User: The target is the nitrite reductase small subunit NirD from Zooshikellaceae.

Target sequence: MNLEQTTHLIELKVASILLEDDQQAWEKVCDLSDIPPDSGICIFYQNQQIALFNISVVNKVYAVSNYDPIGKANVMSRGIIGSVGESLVVASPLFKHHFNLITGECIEEPGVYLKTYDVRTTKNKVEIRENNK

Starting nanobody, numbered sequentially: EVQLVESGGGLVQAGGSLRLSCAASGFISSISNMYWYRQAPGKEREWVAAISSDGSAYYADSVKGRFTISRDNSKNTVYLQMNSLKPEDTAVYYCNVLYWGPGLKEYDYWGQGTQVTVSS

Modelled complex:
Amino acid sequence: MNLEQTTHLIELKVASILLEDDQQAWEKVCDLSDIPPDSGICIFYQNQQIALFNISVVNKVYAVSNYDPIGKANVMSRGIIGSVGESLVVASPLFKHHFNLITGECIEEPGVYLKTYDVRTTKNKVEIRENNK
Amino acid sequence: EVQLVESGGGLVQAGGSLRLSCAASGFISSISNMYWYRQAPGKEREWVAAISSDGSAYYADSVKGRFTISRDNSKNTVYLQMNSLKPEDTAVYYCNVLYWGPGLKEYDYWGQGTQVTVSS
Repeated sequence: MNLEQTTHLIELKVASILLEDDQQAWEKVCDLSDIPPDSGICIFYQNQQIALFNISVVNKVYAVSNYDPIGKANVMSRGIIGSVGESLVVASPLFKHHFNLITGECIEEPGVYLKTYDVRTTKNKVEIRENNK
Repeated sequence: EVQLVESGGGLVQAGGSLRLSCAASGFISSISNMYWYRQAPGKEREWVAAISSDGSAYYADSVKGRFTISRDNSKNTVYLQMNSLKPEDTAVYYCNVLYWGPGLKEYDYWGQGTQVTVSS
């Protein structure tokens, strides 16, 4: 009977994907107290400039590339946080292009993205990692 | 609710200087970015300069080295010092402020503009 074998193979593939995600190394990049509420800072992670935003109303830290791919400068940490509909965004300080903080996509230029990073916070510790997608 | 009022425009000869000011009436978040734009007759509005709340300044290539943006956060005022003016700088100059407020709402306010005319 091959139906049970097919189901088992699908379950193994899903489990393998989940295990690979869990084995991605987390790296501490700063203390939570280093990030003023509702503003951004720039940090370095594996030779990349990362903009971190501490958004108090949702009690979450977001991480995106500091490089504005439209304005062609490392400035995103100085951007303005806002919302468009239900989406949290950061507006570039140069030309005010809005980038979705979760997907990285520019609202005004679909198909243009900021690189995003996984973030977790534990007490006063902020850690990030590559999100491989 | 927030009004931006530009001042300091006028007629000046090429090579001269002007200082534009833009004062905000009402409350603006300390986390804000401030801008100057300009629009010449028959042309689209173009970005001139930006300054973030931490004082980091950015300029269009056409004005680098001649214009200086600055801000006074205690007065909610942004300035544009324009030196070595050229006839090509003739335009209506607009100040603009971007910030977010309660409920993560973005506020994008524009001034009415001030005329700068540079004669040859």

Expert: All structures and binding effects here come from computation, so experiments might show something different.

User: Comment on whether the nanobody mutations N33Q and N96V favour or disfavour binding.

Expert: They are predicted to disfavour it strongly. In the baseline, N33 in CDR1 hydrogen-bonds to the target's R78 backbone and rests against I80, while N96 in CDR3 hydrogen-bonds to the target's K96. The variant has no reliable pose. Glutamine may overreach, and valine's side chain cannot hydrogen-bond.

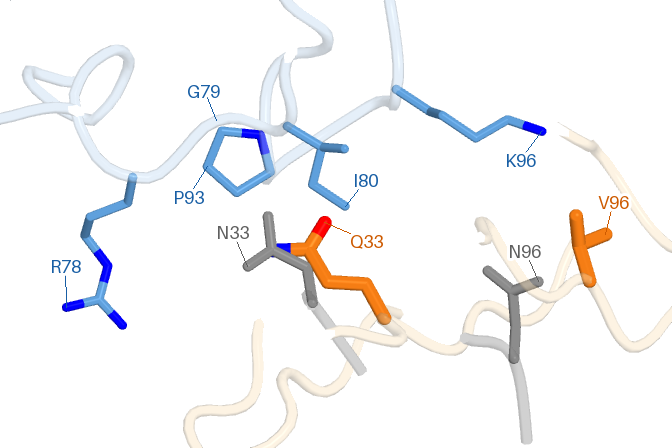
N33Q and N96V near target R78, I80 and K96, with old side chains gray, new ones orange and target residues blue. Dashes in these pictures mark polar contacts in a single prediction; some don't hold up in repeat predictions, and the text doesn't count them.

User: How do Y35D and S52Y compare with the baseline?

Expert: They probably underperform it by far. Y35 in CDR1 hydrogen-bonds to the target's P93 backbone and lies against P93 and K96; S52 in CDR2 touches target R78. No convincing complex emerges. Aspartate lacks the ring's reach, and tyrosine may crowd the space serine occupies.

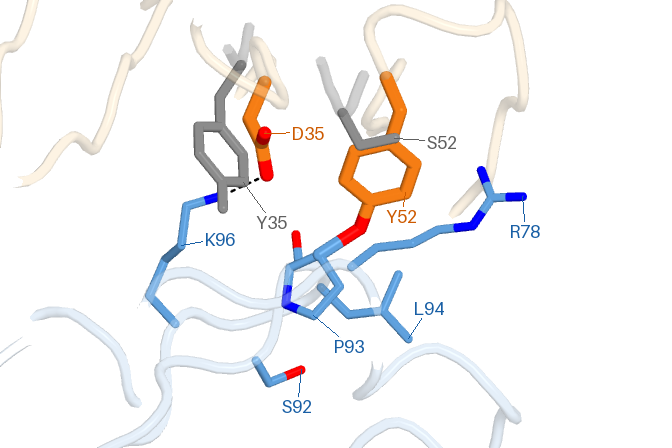
Y35D and S52Y near target R78, P93 and K96.

User: Is complex formation favoured or disfavoured by D54Q with N96Y?

Expert: Disfavoured, in the prediction. D54 in CDR2 forms a salt bridge with target R78, whereas neutral Q54 finds no lasting partner. Y96 gives up the hydrogen bond to target K96 and only grazes I80 and I81. The nanobody also docks differently, perhaps because both polar anchors are gone.

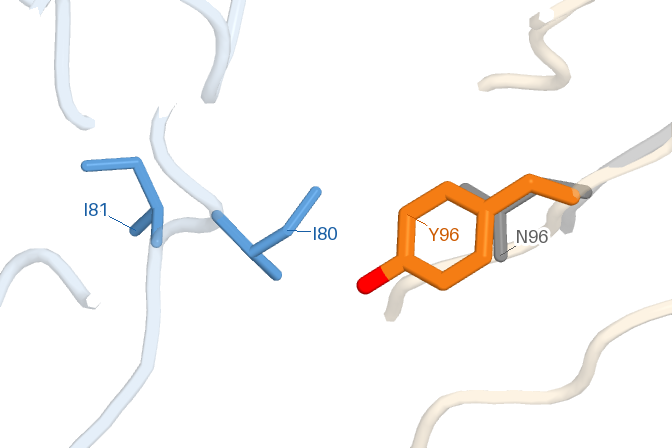
N96Y near target I80 and I81, with the old binder laid onto the new pose.

User: What verdict would you give Y35I with N96R?

Expert: Very unfavourable; predicted binding drops sharply, and no pose is trustworthy. Isoleucine cannot make tyrosine's hydrogen bond to the target's P93 backbone. Arginine would put a positive charge beside target K96, plausibly turning a hydrogen bond into repulsion.

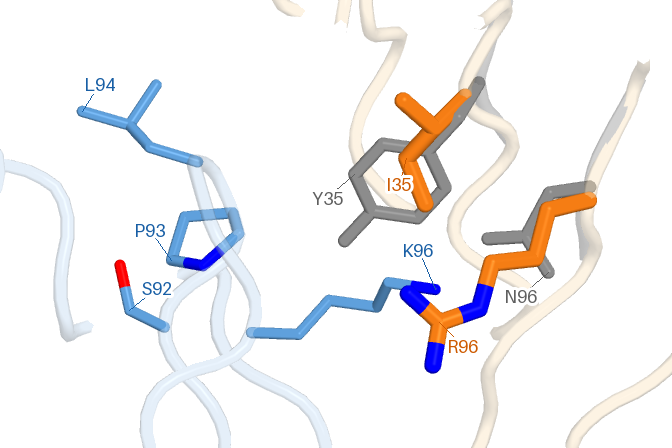
Y35I and N96R near target P93 and K96, laid onto the baseline pose.

User: Do Y58L and N96G favour or disfavour binding?

Expert: They heavily disfavour modelled binding. Y58 in CDR2 covers the target's V75 and L94, which the smaller leucine may not manage, and glycine has no side chain to offer target K96. Without a dependable pose, the two effects cannot be separated.

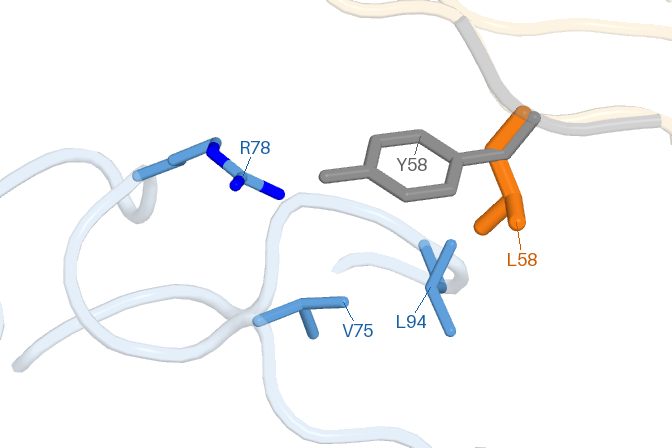
Y58L near target V75, R78 and L94, laid onto the baseline pose.

User: Evaluate Y35P and S56G against the baseline.

Expert: They probably fall far short of it. The binder's S56 in CDR2 only brushes target R78, so glycine removes little contact. Proline removes the ring that meets target P93 and K96 and may distort the nanobody's strand. That makes it the likelier cause, though the variant's placement is too uncertain to tell.

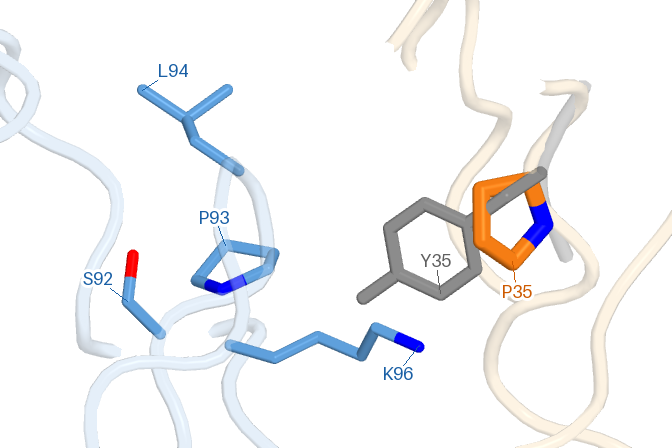
Y35P near target P93, L94 and K96, laid onto the baseline pose.

User: Do S52T and L104I make the complex more or less likely to form?

Expert: More likely, by the prediction, and this variant becomes the baseline. T52 keeps serine's contact with target R78 and adds P93, presumably through its extra methyl group. In CDR3, I104 still nestles against target V57 and L88 but loses leucine's backbone hydrogen bonding with S83. Better filling near P93 could explain the gain, although neither mutation is tested alone.

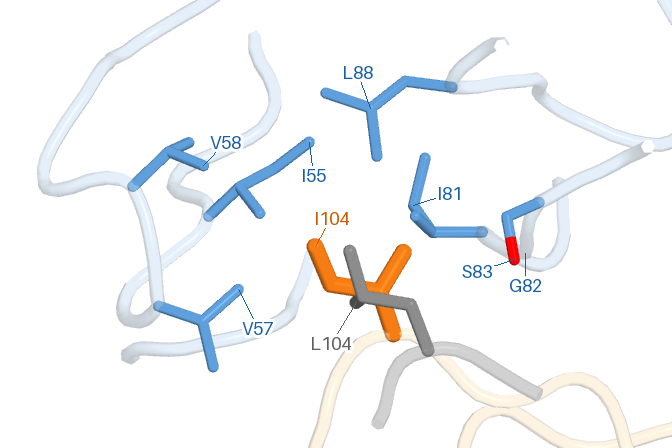
L104I near target V57, S83 and L88.

User: What is your verdict on D54Q with L98R?

Expert: Strongly unfavourable; computed binding goes down and no clear pose remains. Q54 cannot keep the salt bridge to target R78. L98 in CDR3 sits against target I80 and K96, a partly greasy, partly positive site that probably suits arginine poorly.

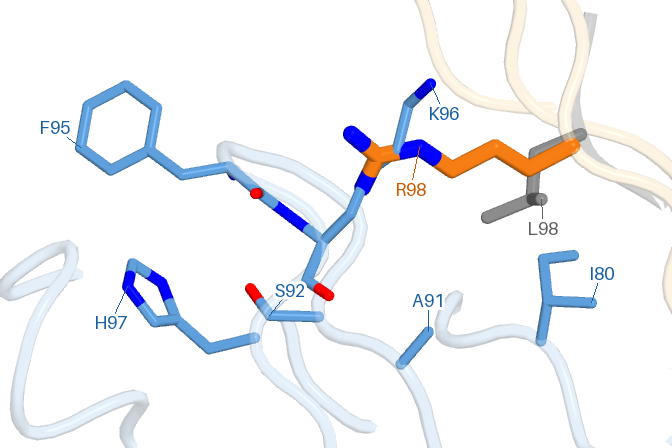
L98R near target I80, A91 and K96, laid onto the baseline pose.

User: Comment on the effect of D54E and K105I on binding.

Expert: They are predicted to disfavour it greatly. Yet E54 keeps both the packing and the salt bridge with target R78, and I105 in CDR3 loses only lysine's faint touch on target I81. The contacts do not explain so large a drop.

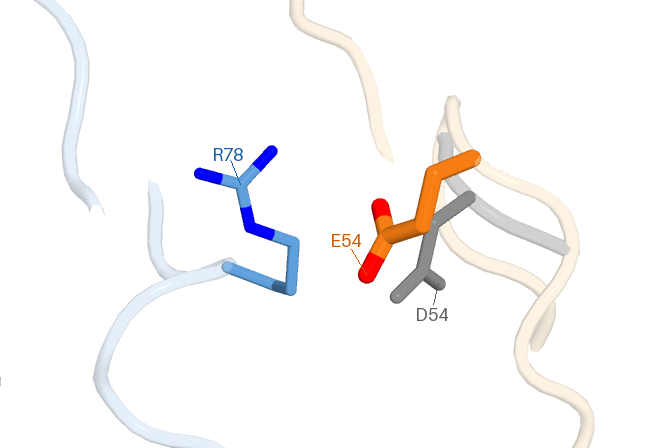
D54E beside target R78.

User: How does the variant with I104K and E106Q measure up?

Expert: It probably does far worse than the baseline, and it has no well-defined pose. Lysine would bring a charge to the hydrophobic patch of target V57 and L88. E106 in CDR3 touches and hydrogen-bonds to target H98, which glutamine could in principle also do, so I suspect the lysine more.

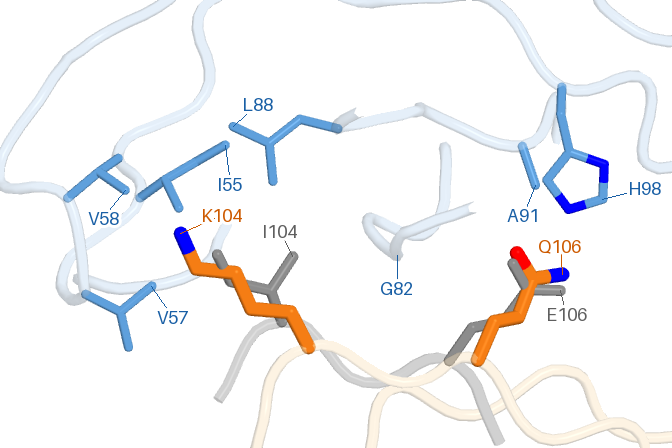
I104K and E106Q near target V57, L88 and H98, laid onto the baseline pose.

User: Is complex formation favoured by L98Q, W100I and E106D?

Expert: It is markedly disfavoured in the model, with no credible pose. Glutamine puts a polar group against target I80. W100 in CDR3 spans target D38, S39, I55 and I81, more than isoleucine could cover, and the shorter aspartate may not reach target H98. Any of these could contribute.

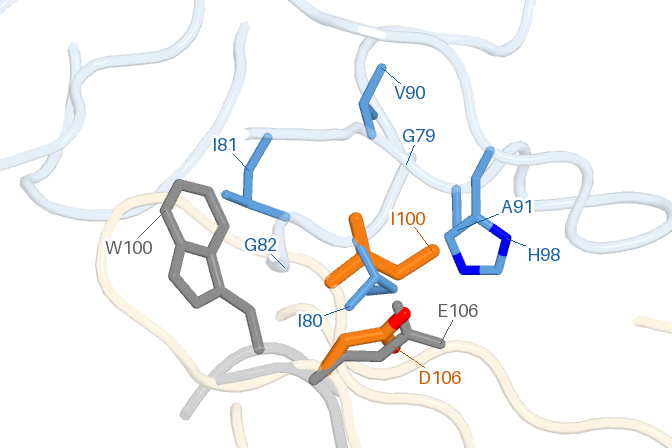
W100I and E106D near target I81 and H98, laid onto the baseline pose.

User: What verdict would you give N96D, L98F and W100N?

Expert: Favourable; predicted binding goes up, and all three are carried forward. D96 turns the hydrogen bond with target K96 into a salt bridge. F98 keeps target I80 and K96 and extends to A91. N100 trades tryptophan's broad coverage for contact with target I80 and I81 and a hydrogen bond to the I81 backbone, while the binder's E106 now meets target G82. Charge pairing and a closer fit plausibly help, but the credit belongs to the set.

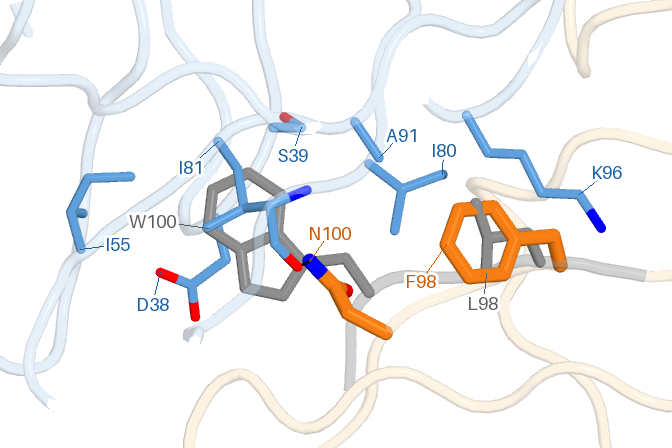
W100N and L98F near target I80, I81, A91 and K96.

User: Do I31N and E106L favour or disfavour binding?

Expert: They favour it in the prediction, giving a new baseline. In CDR1, I31 leans on target S39, whereas N31 only skims D38, S39 and I80. L106 keeps target G82 but loses H98. Elsewhere, N100 gains a hydrogen bond to the target's D38 backbone, and I104 gains contact with D38 and a backbone bond with S83. D54 stops packing against target R78, and N100 against I81. Since both mutated sites lose close contact, the benefit may come from CDR3 settling differently.

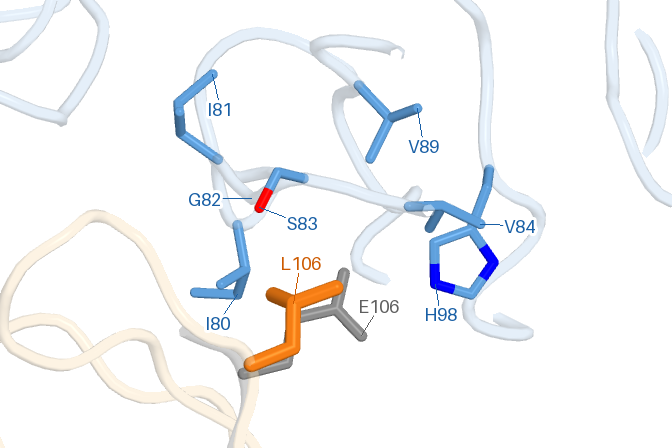
E106L near target G82, S83 and H98.

User: Evaluate Y35R with L106S.

Expert: It probably trails the baseline badly, and no firm pose is found. Arginine replaces the ring against target P93 and brings positive charge toward K96. Small, polar serine would probably lose leucine's cover of target G82.

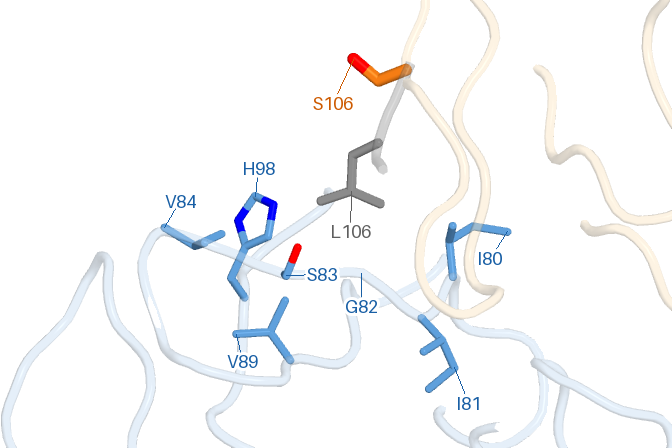
L106S near target G82 and H98, laid onto the baseline pose.

User: Is complex formation favoured or disfavoured by I104Y and L106Y?

Expert: Neither; predicted formation is about the same, so the baseline stays. Y104 keeps the backbone bond with target S83, leaves I81, reaches I55 and L88, and hydrogen-bonds to target D38, S56 and V57. Y106 spreads from target G82 over I80, I81, V89, A91 and H98, adding backbone hydrogen bonds. D54 packs against target R78 again, but the binder's W47 and N100 lose their bonds to the backbone of target L94 and D38. Those losses, or the cost of burying polar groups, may offset the gains.

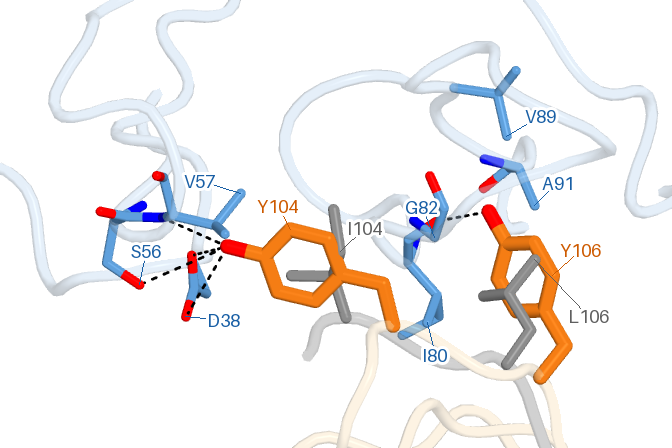
I104Y and L106Y near target D38, S56, V57, I80, G82 and A91.

User: And your verdict on N31S, Y35R and I104L?

Expert: Very unfavourable; expected binding falls a long way. S31 merely grazes target I80. R35 loses P93 and sits close to the like-charged target K96. L104 keeps target D38, I81, G82 and the S83 backbone bond but loses V57. The binder's W47 and N100 lose their bonds to target L94 and D38, though D54 and D108 gain packing against target R78 and K96. Repulsion at position 35 is a plausible cause, but it is not isolated.

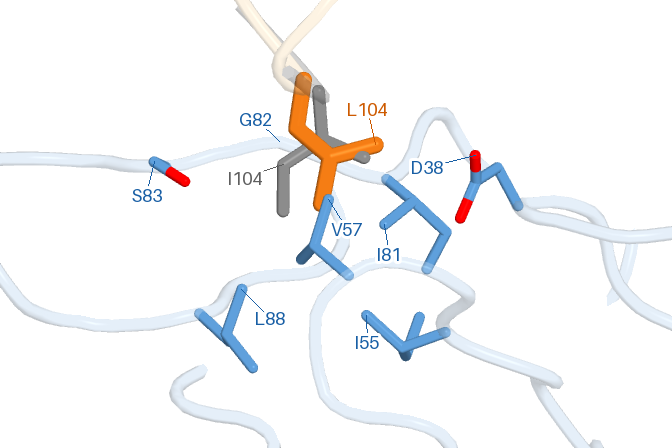
I104L near target D38, V57, I81 and S83.

User: Which design comes out best overall?

Expert: The one carrying I31N, S52T, N96D, L98F, W100N, L104I and E106L. It is predicted to bind far better than the starting nanobody, with a confidently modelled interface.

Final sequence: EVQLVESGGGLVQAGGSLRLSCAASGFISSNSNMYWYRQAPGKEREWVAAITSDGSAYYADSVKGRFTISRDNSKNTVYLQMNSLKPEDTAVYYCDVFYNGPGIKLYDYWGQGTQVTVSS

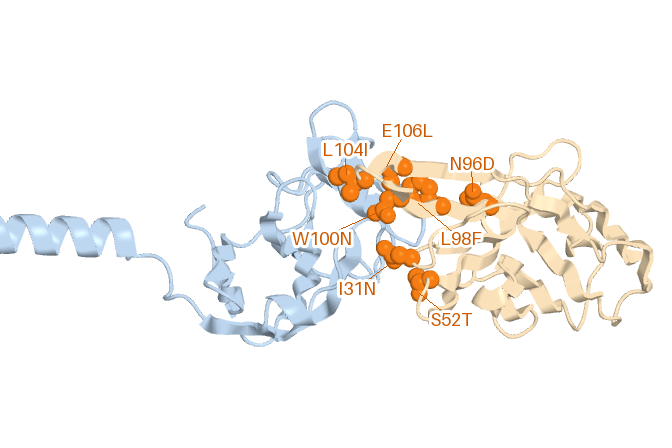
The whole final complex, with the target pale blue, the binder pale orange and the side chains that differ from the start as orange spheres.

User: What does this target want from a binder?

Expert: The predictions favour acidic side chains facing its positive residues: binder D96 and D108 at target K96, and D54 at target R78. Around target V75 and the P93 to F95 loop, they favour the binder's aromatic Y35, Y58 and framework W47, with compact T52 alongside. Binder N33 and N100 supply short amides that hydrogen-bond to the target's backbone.

Along the target's strands, they favour hydrophobic CDR3 side chains: F98 against I80 and A91, L106 over G82, and I104 against V57 and I81, its backbone paired with S83. Tyrosines at 104 and 106 together are tolerated without a predicted gain.

The predictions argue against positive charge near target K96 or the V57 patch, and against replacing binder Y35 or D54, since every variant that does so fares worse. Mutations always come in groups here, so these preferences are inferred from combinations, and extra contacts alone do not guarantee better predicted binding.